Designing a minibinder against a PIG-L family deacetylase

How can a small protein grip a surface that is both oily and charged? This site, on a PIG-L family deacetylase from unclassified Acidobacteriota, is made mostly of loops in which aromatic and aliphatic side chains lie among many acidic ones. A binder has to cover the nonpolar parts without leaving nearby charges stranded away from water.

The target sequence is: MWIVGASASGPSRGSARPAWSTSTSRSIFVSWRSIVVDRPLAGRTVLAVFAHPDDESLACGGTLARLADAGARVVLLCGSRGESGSISDPALVPDGDLAGVRTRELAEAAAVLGIADAIVLDHPDGDLRWDDVTEFHEEIVAALYQYRPDAVITFAEDGLYWHLDHIGVHERTYTAVKTLGAGAPPLFYVTMPKGVMRKIAEAAHAKGGALPDASFWGIEPDAFGDAAIPPTFSIDVRDWVPRKLAALRCHRTQMGPNNPIAWIDEDEARRWLGSEYFRRSPLESDTAESVLEQLGEPVASS

The starting binder, 74 residues long, is: MIKRASVFKKKDGVFYSLAIQFNEETKIFKVKGFAPSENFKKSFIGELKIPLTGDLEKDVERVAEIIIEKAKKL

Predicted starting complex, target first:
């Protein structure tokens, strides 16, 4: 069954905490507004634009889950089905259809994060920066008009670790948002600070994972955040780390022994992935208050 | 069929980011890439054939090594 997702309407989450209190005793019948669960982003929409199944969880899974819990509609536009990615266990892909498997893995991760709509495009994995750039641009513009988001999230210029597809998604999302001019929603860039993935790789190695300098995914851990433009604010996602990890692990084809994230526990993840980092694009945007900055804190200068 | 890989290498303090395509019919590798630590000024595109080992991951790694050595001379 389950109708439960909507009827479980989180009152156990929200209503388990004490109602508003003053120093005076008040009747529970003061008003429903006095006991309504706080959903400050009800009626707001956030569009996240990424390249491959798992990017949404790695880059900002905690933030997406926190936005959803705050009442926002989270929409994901994923540029490819990830068909050129690694396969942790051949038994997960018995028919050789990695695109189909990763599309289903993304649907599971989206459910864990509370993503309302996950749209998976079919641009060739590994060629997003150059192939059909006009089509991808137009698809992002169409999503902007369809969903009318209050904020857009994508990769920063560094694409987390300079992955060419991630850079391509950054470029296409930038140009798409720019076409809306002064009426555009604010655009936010997510990045991972230098050193975070190195610490995760070292923790994985201590548990018997691949060496930190070996090709985890074929990627140097020190590439994450290298030469990146510094973020300006962070969002505390420590309470959403369990969902971030669960979503990452839905991508089972990507969670092989060469992936350092497959080795860390919840406490380690809270330690290293408990903040997610953002910078607002300099693009002209409407004057509406930002839904992301509402949740965030300025990054300390040191 | 086109097989695609993303390859990331550090050589002499420079990170290289490569998009490599292999055409299974022609046996040609097509490589696009750049060195981001050099502000994208070393962008390159190339095509090549190499003797194949039967292990595509190994062959892709060899292609990456060849291309990076050529890019260093630019």
């Amino acid at each position: 069954m389950w109708i439960v997702g909507a009827s479980a309407s989180g009152p156990s989450r929200g209503s388990a905490r004490p109602a508003w209190s003053t120093s005076t005793s008040r009747s529970i019948f003061v008003s429903w507004r006095s006991i309504v669960v706080d959903r400050p982003l009800a009626g707001r929409t956030v569009l996240a634009v990424f390249a491959h199944p798992d990017d949404e969880s790695l880059a900002c899974g905690g933030t997406l889950a926190r936005l959803a819990d705050a009442g926002a509609r989270v929409v994901l536009l994923c540029g490819s089905r990830g068909e050129s990615g690694s396969i942790s266990d051949p038994a997960l892909v018995p028919d050789g259809d990695l695109a189909g498997v990763r599309t289903r893995e993304l649907a599971e991760a989206a459910a864990v994060l509370g993503i309302a709509d996950a749209i998976v495009l079919d641009h060739p994995d590994g060629d997003l920066r150059w192939d059909d750039v006009t089509e991808f641009h137009e698809e992002i513009v169409a999503a902007l008009y369809q969903y009318r988001p209050d904020a857009v999230i994508t990769f920063a210029e560094d694409g987390l670790y300079w992955h060419l597809d991630h850079i391509g998604v950054h470029e296409r999302t930038y140009t798409a948002v720019k076409t809306l001019g002064a009426g555009a929603p604010p655009l936010f860039y997510v990045t991972m600070p230098k050193g975070v993935m190195r610490k995760i790789a070292e923790a994985a190695h201590a548990k018997g994972g691949a060496l930190p300098d070996a090709s985890f995914w074929g990627i140097e851990p020190d590439a994450f955040g290298d030469a990146a433009i510094p973020p300006t604010f962070s969002i505390d996602v420590r309470d959403w780390v369990p969902r971030k990890l669960a979503a990452l692990r839905c991508h089972r084809t990507q969670m092989g022994p060469n992936n350092p994230i497959a080795w860390i526990d919840e406490d380690e993840a809270r330690r290293w992935l408990g903040s997610e980092y953002f910078r607002r694009s300099p693009l002209e945007s409407d004057t509406a208050e930002s839904v992301l900055e509402q949740l965030g804190e300025p990054v300390a200068s040191s | 069929m086109i097989k695609r890989a993303s390859v990331f290498k550090k050589k002499d303090g420079v990170f290289y980011s490569l998009a490599i395509q292999f055409n299974e019919e022609t046996k040609i590798f097509k490589v696009k890439g750049f060195a981001p630590s050099e502000n994208f000024k070393k962008s390159f595109i190339g095509e090549l054939k190499i003797p194949l080992t039967g292990d595509l991951e190994k062959d892709v790694e060899r292609v990456a090594e060849i291309i990076i050595e050529k890019a260093k001379k630019l």

Nothing here is measured: the structures are computed, and the effect of each edit is judged from a model's assessment of the predicted interface.

The binder meets the site with four beta strands. Every edit is to the binder, and residues numbered above 74 belong to the target. Each mutant is built on the running best and compared with it, beginning with the starting design.

Mutant 1. Q: K32, on binder strand 3, forms a salt bridge with target D127 and rests against W130. What does K32L do? A: It is predicted to be helpful, and it becomes the running best. L32 keeps the W130 contact, while binder R4 takes over the salt bridge to D127. A hydrogen bond from binder S6 to H163 is lost. Leucine probably suits the tryptophan ring, and giving up the lysine may cost little because another cation can serve D127.

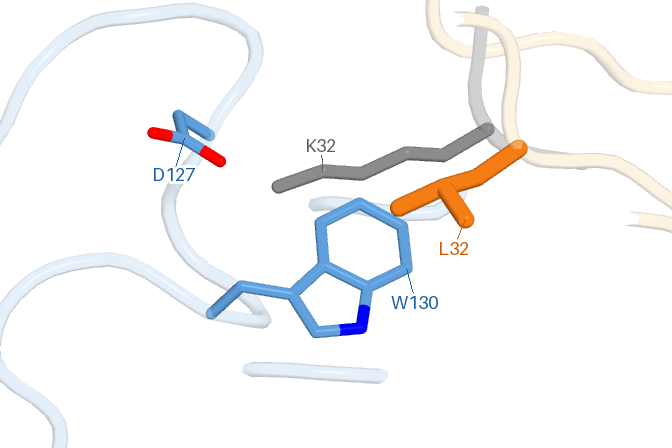
K32L beside target D127 and W130, with the old side chain in gray, the new one in orange and target residues in blue. Only one of the repeated predictions is pictured each time, with dashes for its possible hydrogen bonds; the text follows the consensus of the predictions, so the two can differ.

Mutant 2. Q: F15, on strand 2, lies against target E220 and A223, and S37, on strand 3, only grazes D226. How does F15L/S37Q fare? A: The pair is predicted to be harmful and is dropped. L15 touches W162 and A223, and Q37 makes a hydrogen bond to D226. Binder S6 regains its bond to H163 and new contacts reach target F216, but binder F8 loses I219. Removing the ring at position 15 may outweigh these gains, though the edits cannot be judged separately.

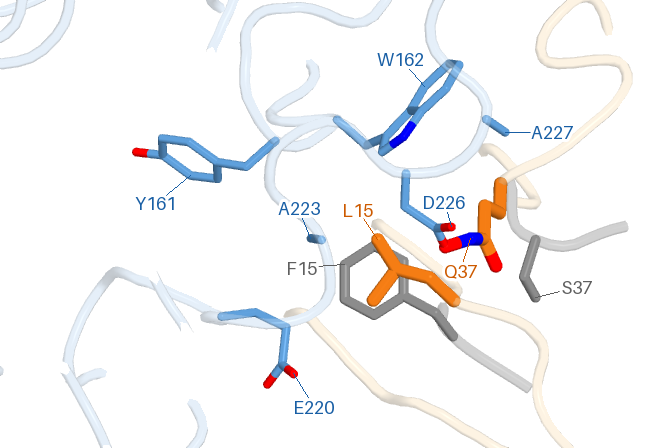
F15L/S37Q with target W162, E220, A223 and D226.

Mutant 3. Q: R4, on strand 1, contacts target P124 and G126 and pairs with D127. L18, on strand 2, just brushes L164. What follows from R4Y/L18Y? A: This mutant is predicted to be very harmful and is set aside. The model cannot place the binder with confidence, so there are no new contacts to read. Tyrosine cannot replace arginine's charge beside D127, which is a plausible cause, but the larger residue at 18 may contribute.

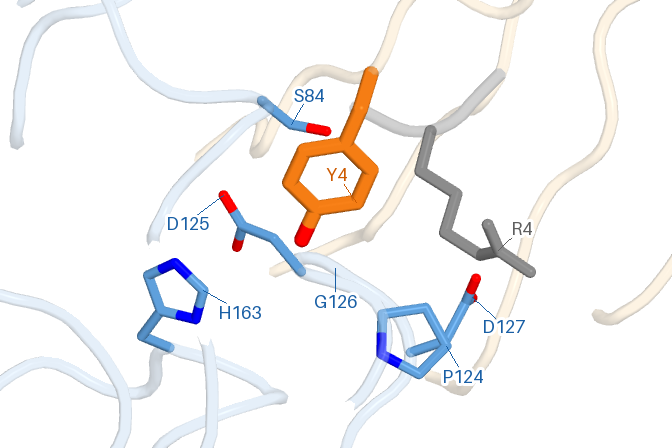
R4Y with target P124, G126 and D127.

Mutant 4. Q: L18 has only its marginal contact with target L164, while F40, on strand 4, sits against W162. What is the effect of L18E/F40L? A: Together the edits are predicted to be harmful, so neither is kept. E18 still skims L164 and L40 still meets W162, leaving the contacts with little to explain. Leucine may cover the tryptophan less well, or glutamate may be unwelcome near an acidic surface.

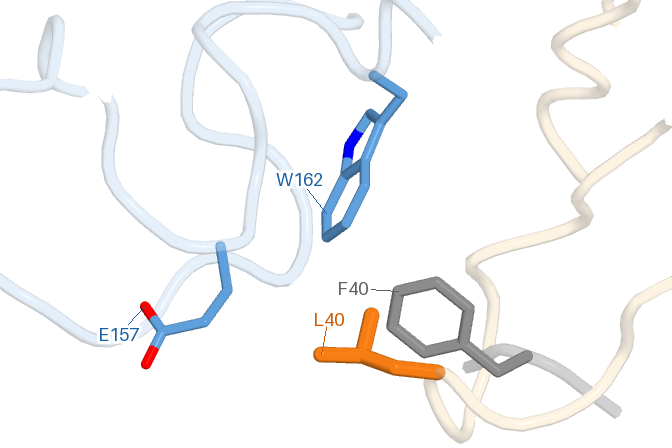
F40L with target E157 and W162.

Mutant 5. Q: F15 contacts target E220 and A223, and A19, also on strand 2, touches W130. Where does F15V/A19S lead? A: To a change that is predicted to be severely harmful, and the running best stays. No reliable binding pose emerges. Valine has much less reach than phenylalanine, and serine puts a hydroxyl at a nonpolar contact, so either could be responsible.

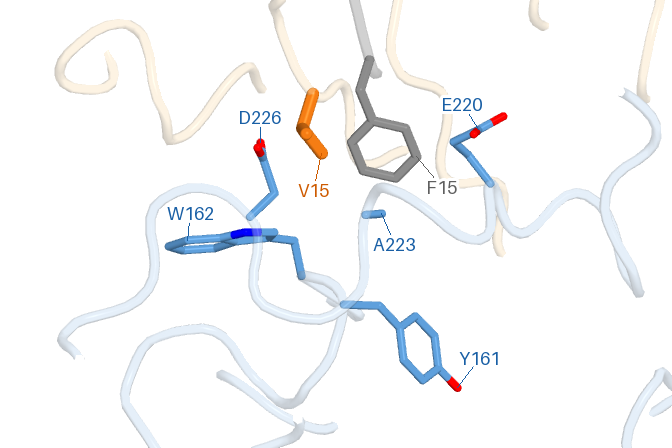
F15V with target W162, E220 and A223.

Mutant 6. Q: Again F15 lies on target E220 and A223, and L18 is at the fringe of L164. What about F15V/L18F? A: This combination is also predicted to be very harmful and is discarded, with the binder's placement again uncertain. Sharing F15V with the previous mutant casts suspicion on the small, branched side chain at 15, although neither mutant tests it alone.

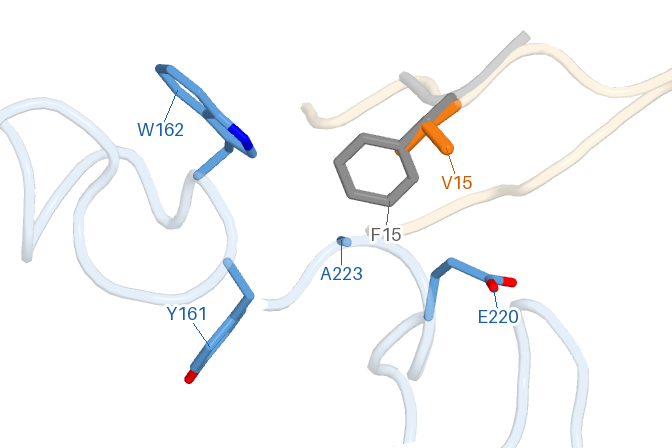
F15V in an overlay of the two designs, with target Y161, W162, E220 and A223.

Mutant 7. Q: On strand 3, L32 touches target W130, and F34 covers W162, L164 and I167. How does L32F/F34D compare? A: It is predicted to be strongly harmful and is not carried forward. The model finds no convincing arrangement for the complex. Aspartate at 34 would replace a large ring with a charge on a hydrophobic patch, a likely heavy cost. The effect of L32F alone remains unknown.

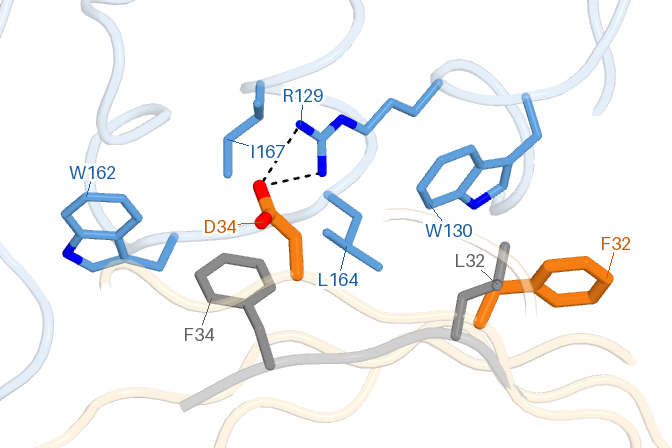
L32F/F34D with target W130, W162, L164 and I167.

Mutant 8. Q: Q21, on strand 2, hydrogen-bonds to target D127, and P36, on strand 3, touches W162. What comes of Q21R/P36V? A: The pair is predicted to be very helpful and becomes the running best. R21 forms salt bridges with D127 and D132 and lies against W130, while V36 keeps the W162 contact. Binder A19 now reaches L164, L32 reaches R129 and K41 reaches W162, though R4 leaves G126. Arginine seems well matched to carboxylates beside an aromatic ring, and valine generally suits a strand better than proline. Either or both may account for the gain.

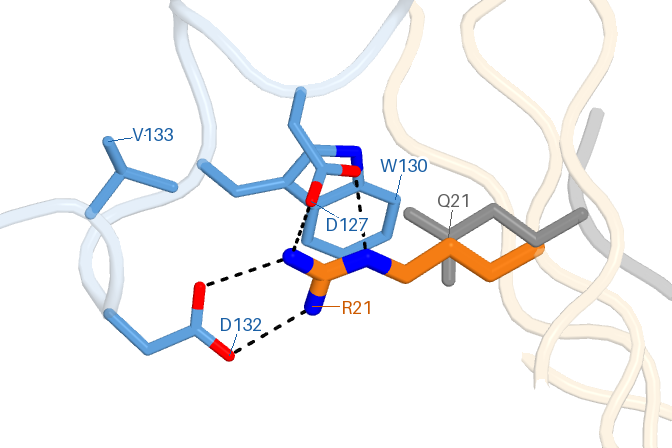
Q21R with target D127, W130 and D132.

Mutant 9. Q: R21 pairs with target D127 and D132 and touches W130. K41, on strand 4, contacts W162 and A227 and hydrogen-bonds to the A227 backbone. What does R21L/K41R do? A: The prediction is that it is highly harmful, and both edits are dropped. No trustworthy pose remains. K41R preserves charge whereas R21L removes the partner of the aspartates, making position 21 the likelier, though unproven, cause.

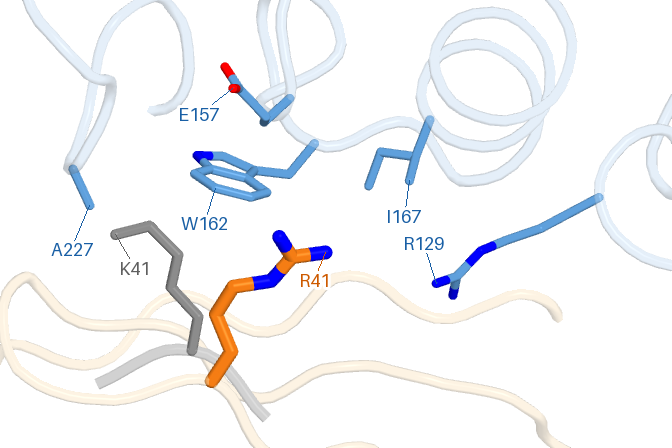
K41R with target W162, I167 and A227.

Mutant 10. Q: F8, on strand 1, nestles against target Y161, H163, G218 and I219. What happens with F8N? A: This single edit is predicted to be very harmful and is rejected. N8 makes only glancing contact with W217 and G218, and a new hydrogen bond from binder S43 to R129 does not compensate. A small polar amide apparently cannot fill the space that the phenyl ring occupies.

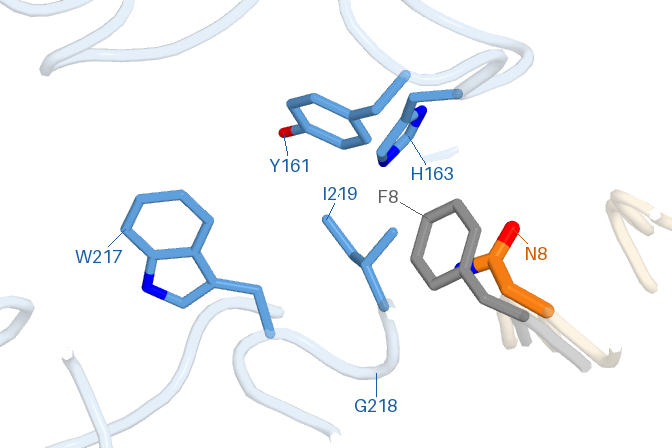
F8N with target Y161, H163, W217, G218 and I219.

Mutant 11. Q: R21 links target D127, D132 and W130, while V31, on strand 3, scarcely reaches W130. How does R21F/V31I fare? A: It is predicted to be harmful by a wide margin, and the running best stands. F21 retains W130 but has no salt bridges, and I31 makes no consistent target contact. The binder shifts: R4 loses P124, and F8 trades G218 and I219 for W162. Together with mutant 9, this suggests that nonpolar contact cannot substitute for charge at 21, although both mutants carry a second edit.

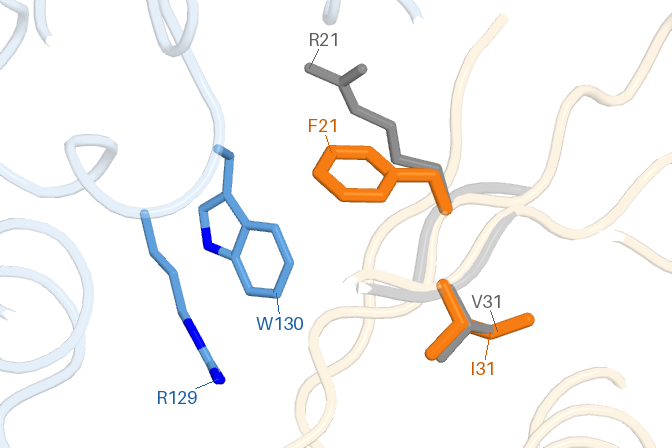
R21F/V31I in an overlay of the two designs, with target R129 and W130.

Mutant 12. Q: S17, on strand 2, touches target W162 and hydrogen-bonds to its backbone, and A19 fits against W130 and L164. What is the result of S17D/A19H? A: These edits are predicted to be severely harmful and are left behind. The model cannot settle on a pose. Aspartate may fail to replace serine's hydroxyl as a hydrogen-bond donor, and histidine may be too bulky for alanine's place.

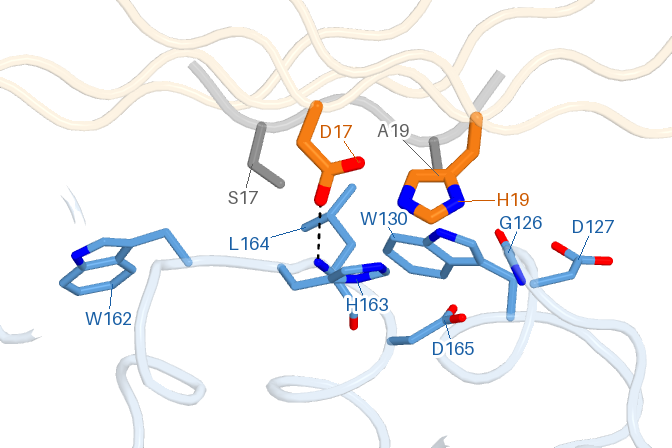
S17D/A19H with target W130, W162, H163 and L164.

Mutant 13. Q: K10, on strand 1, lies against target E220, and S43, on strand 4, makes only faint contact with R129. What does K10R/S43D bring? A: The pair is predicted to be helpful, giving a new running best. R10 forms salt bridges with E220 and D226, and D43 forms one with R129, while binder F8 loses its G218 contact. Matching charges at opposite edges of the site probably explains the gain, but each edit's share is unknown.

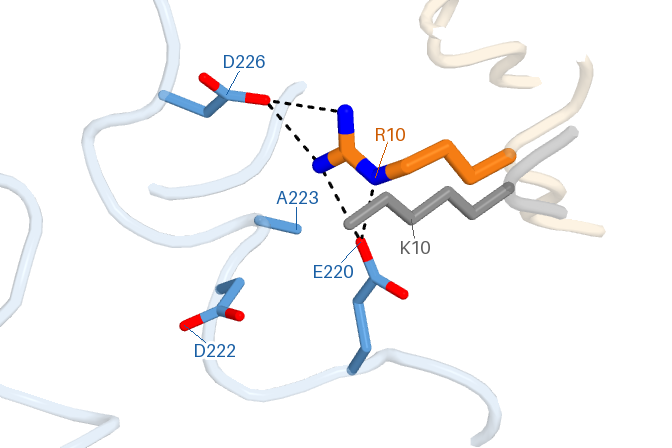
K10R with target E220 and D226.

Mutant 14. Q: In the running best, F15 contacts target W162, I219 and A223. What does F15Y do? A: It is predicted to be harmless, leaving the result about the same, and F15 is retained. Y15 keeps W162 and A223 and touches E220 in place of I219, while binder R10 also packs against E220. The shared aromatic ring seems to be what matters, with the hydroxyl adding no clear benefit.

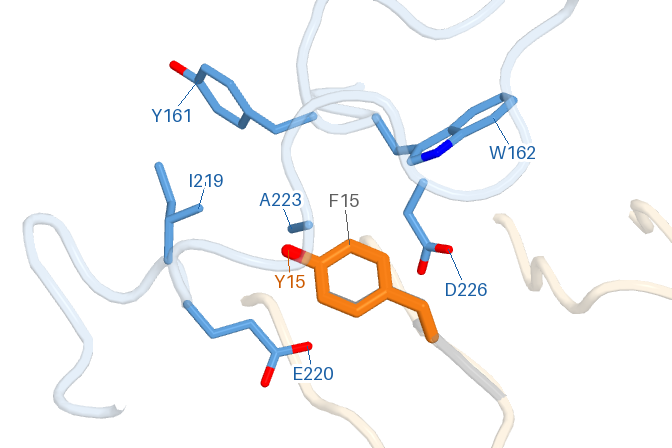
F15Y with target W162, I219, E220 and A223.

The overall best is mutant 13, carrying K10R/Q21R/K32L/P36V/S43D. Its interface is predicted with confidence and is modelled as far better than that of the starting design.

Its sequence is: MIKRASVFKRKDGVFYSLAIRFNEETKIFKVLGFAVSENFKKDFIGELKIPLTGDLEKDVERVAEIIIEKAKKL

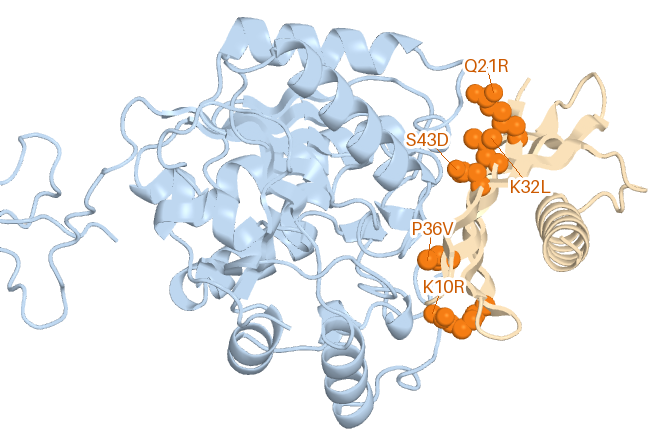
The whole final complex, with the target in pale blue, the binder in pale orange and side chains that differ from the start as orange spheres.

For this target, the predictions favor a nonpolar center bordered by matched charges. The center uses aromatic rings at binder position 8 against target Y161, H163 and I219, at 34 over W162, L164 and I167, and at 15 near A223, where phenylalanine and tyrosine do about equally well. L32 covers W130 and V36 meets W162. Small residues appear to suit positions 17 and 19, with S17 bonding to the W162 backbone and A19 beside L164, while S6 bonds to H163.

Around this center, the favored design places arginine at 4 for D127, at 21 for D127 and D132, and at 10 for E220 and D226, with aspartate at 43 for R129. The predictions argue most directly against a small polar residue at 8. Paired edits also caution against shrinking 15, putting an acid at 17 or 34, making 19 polar or bulky, and removing the positive charge at 4 or 21.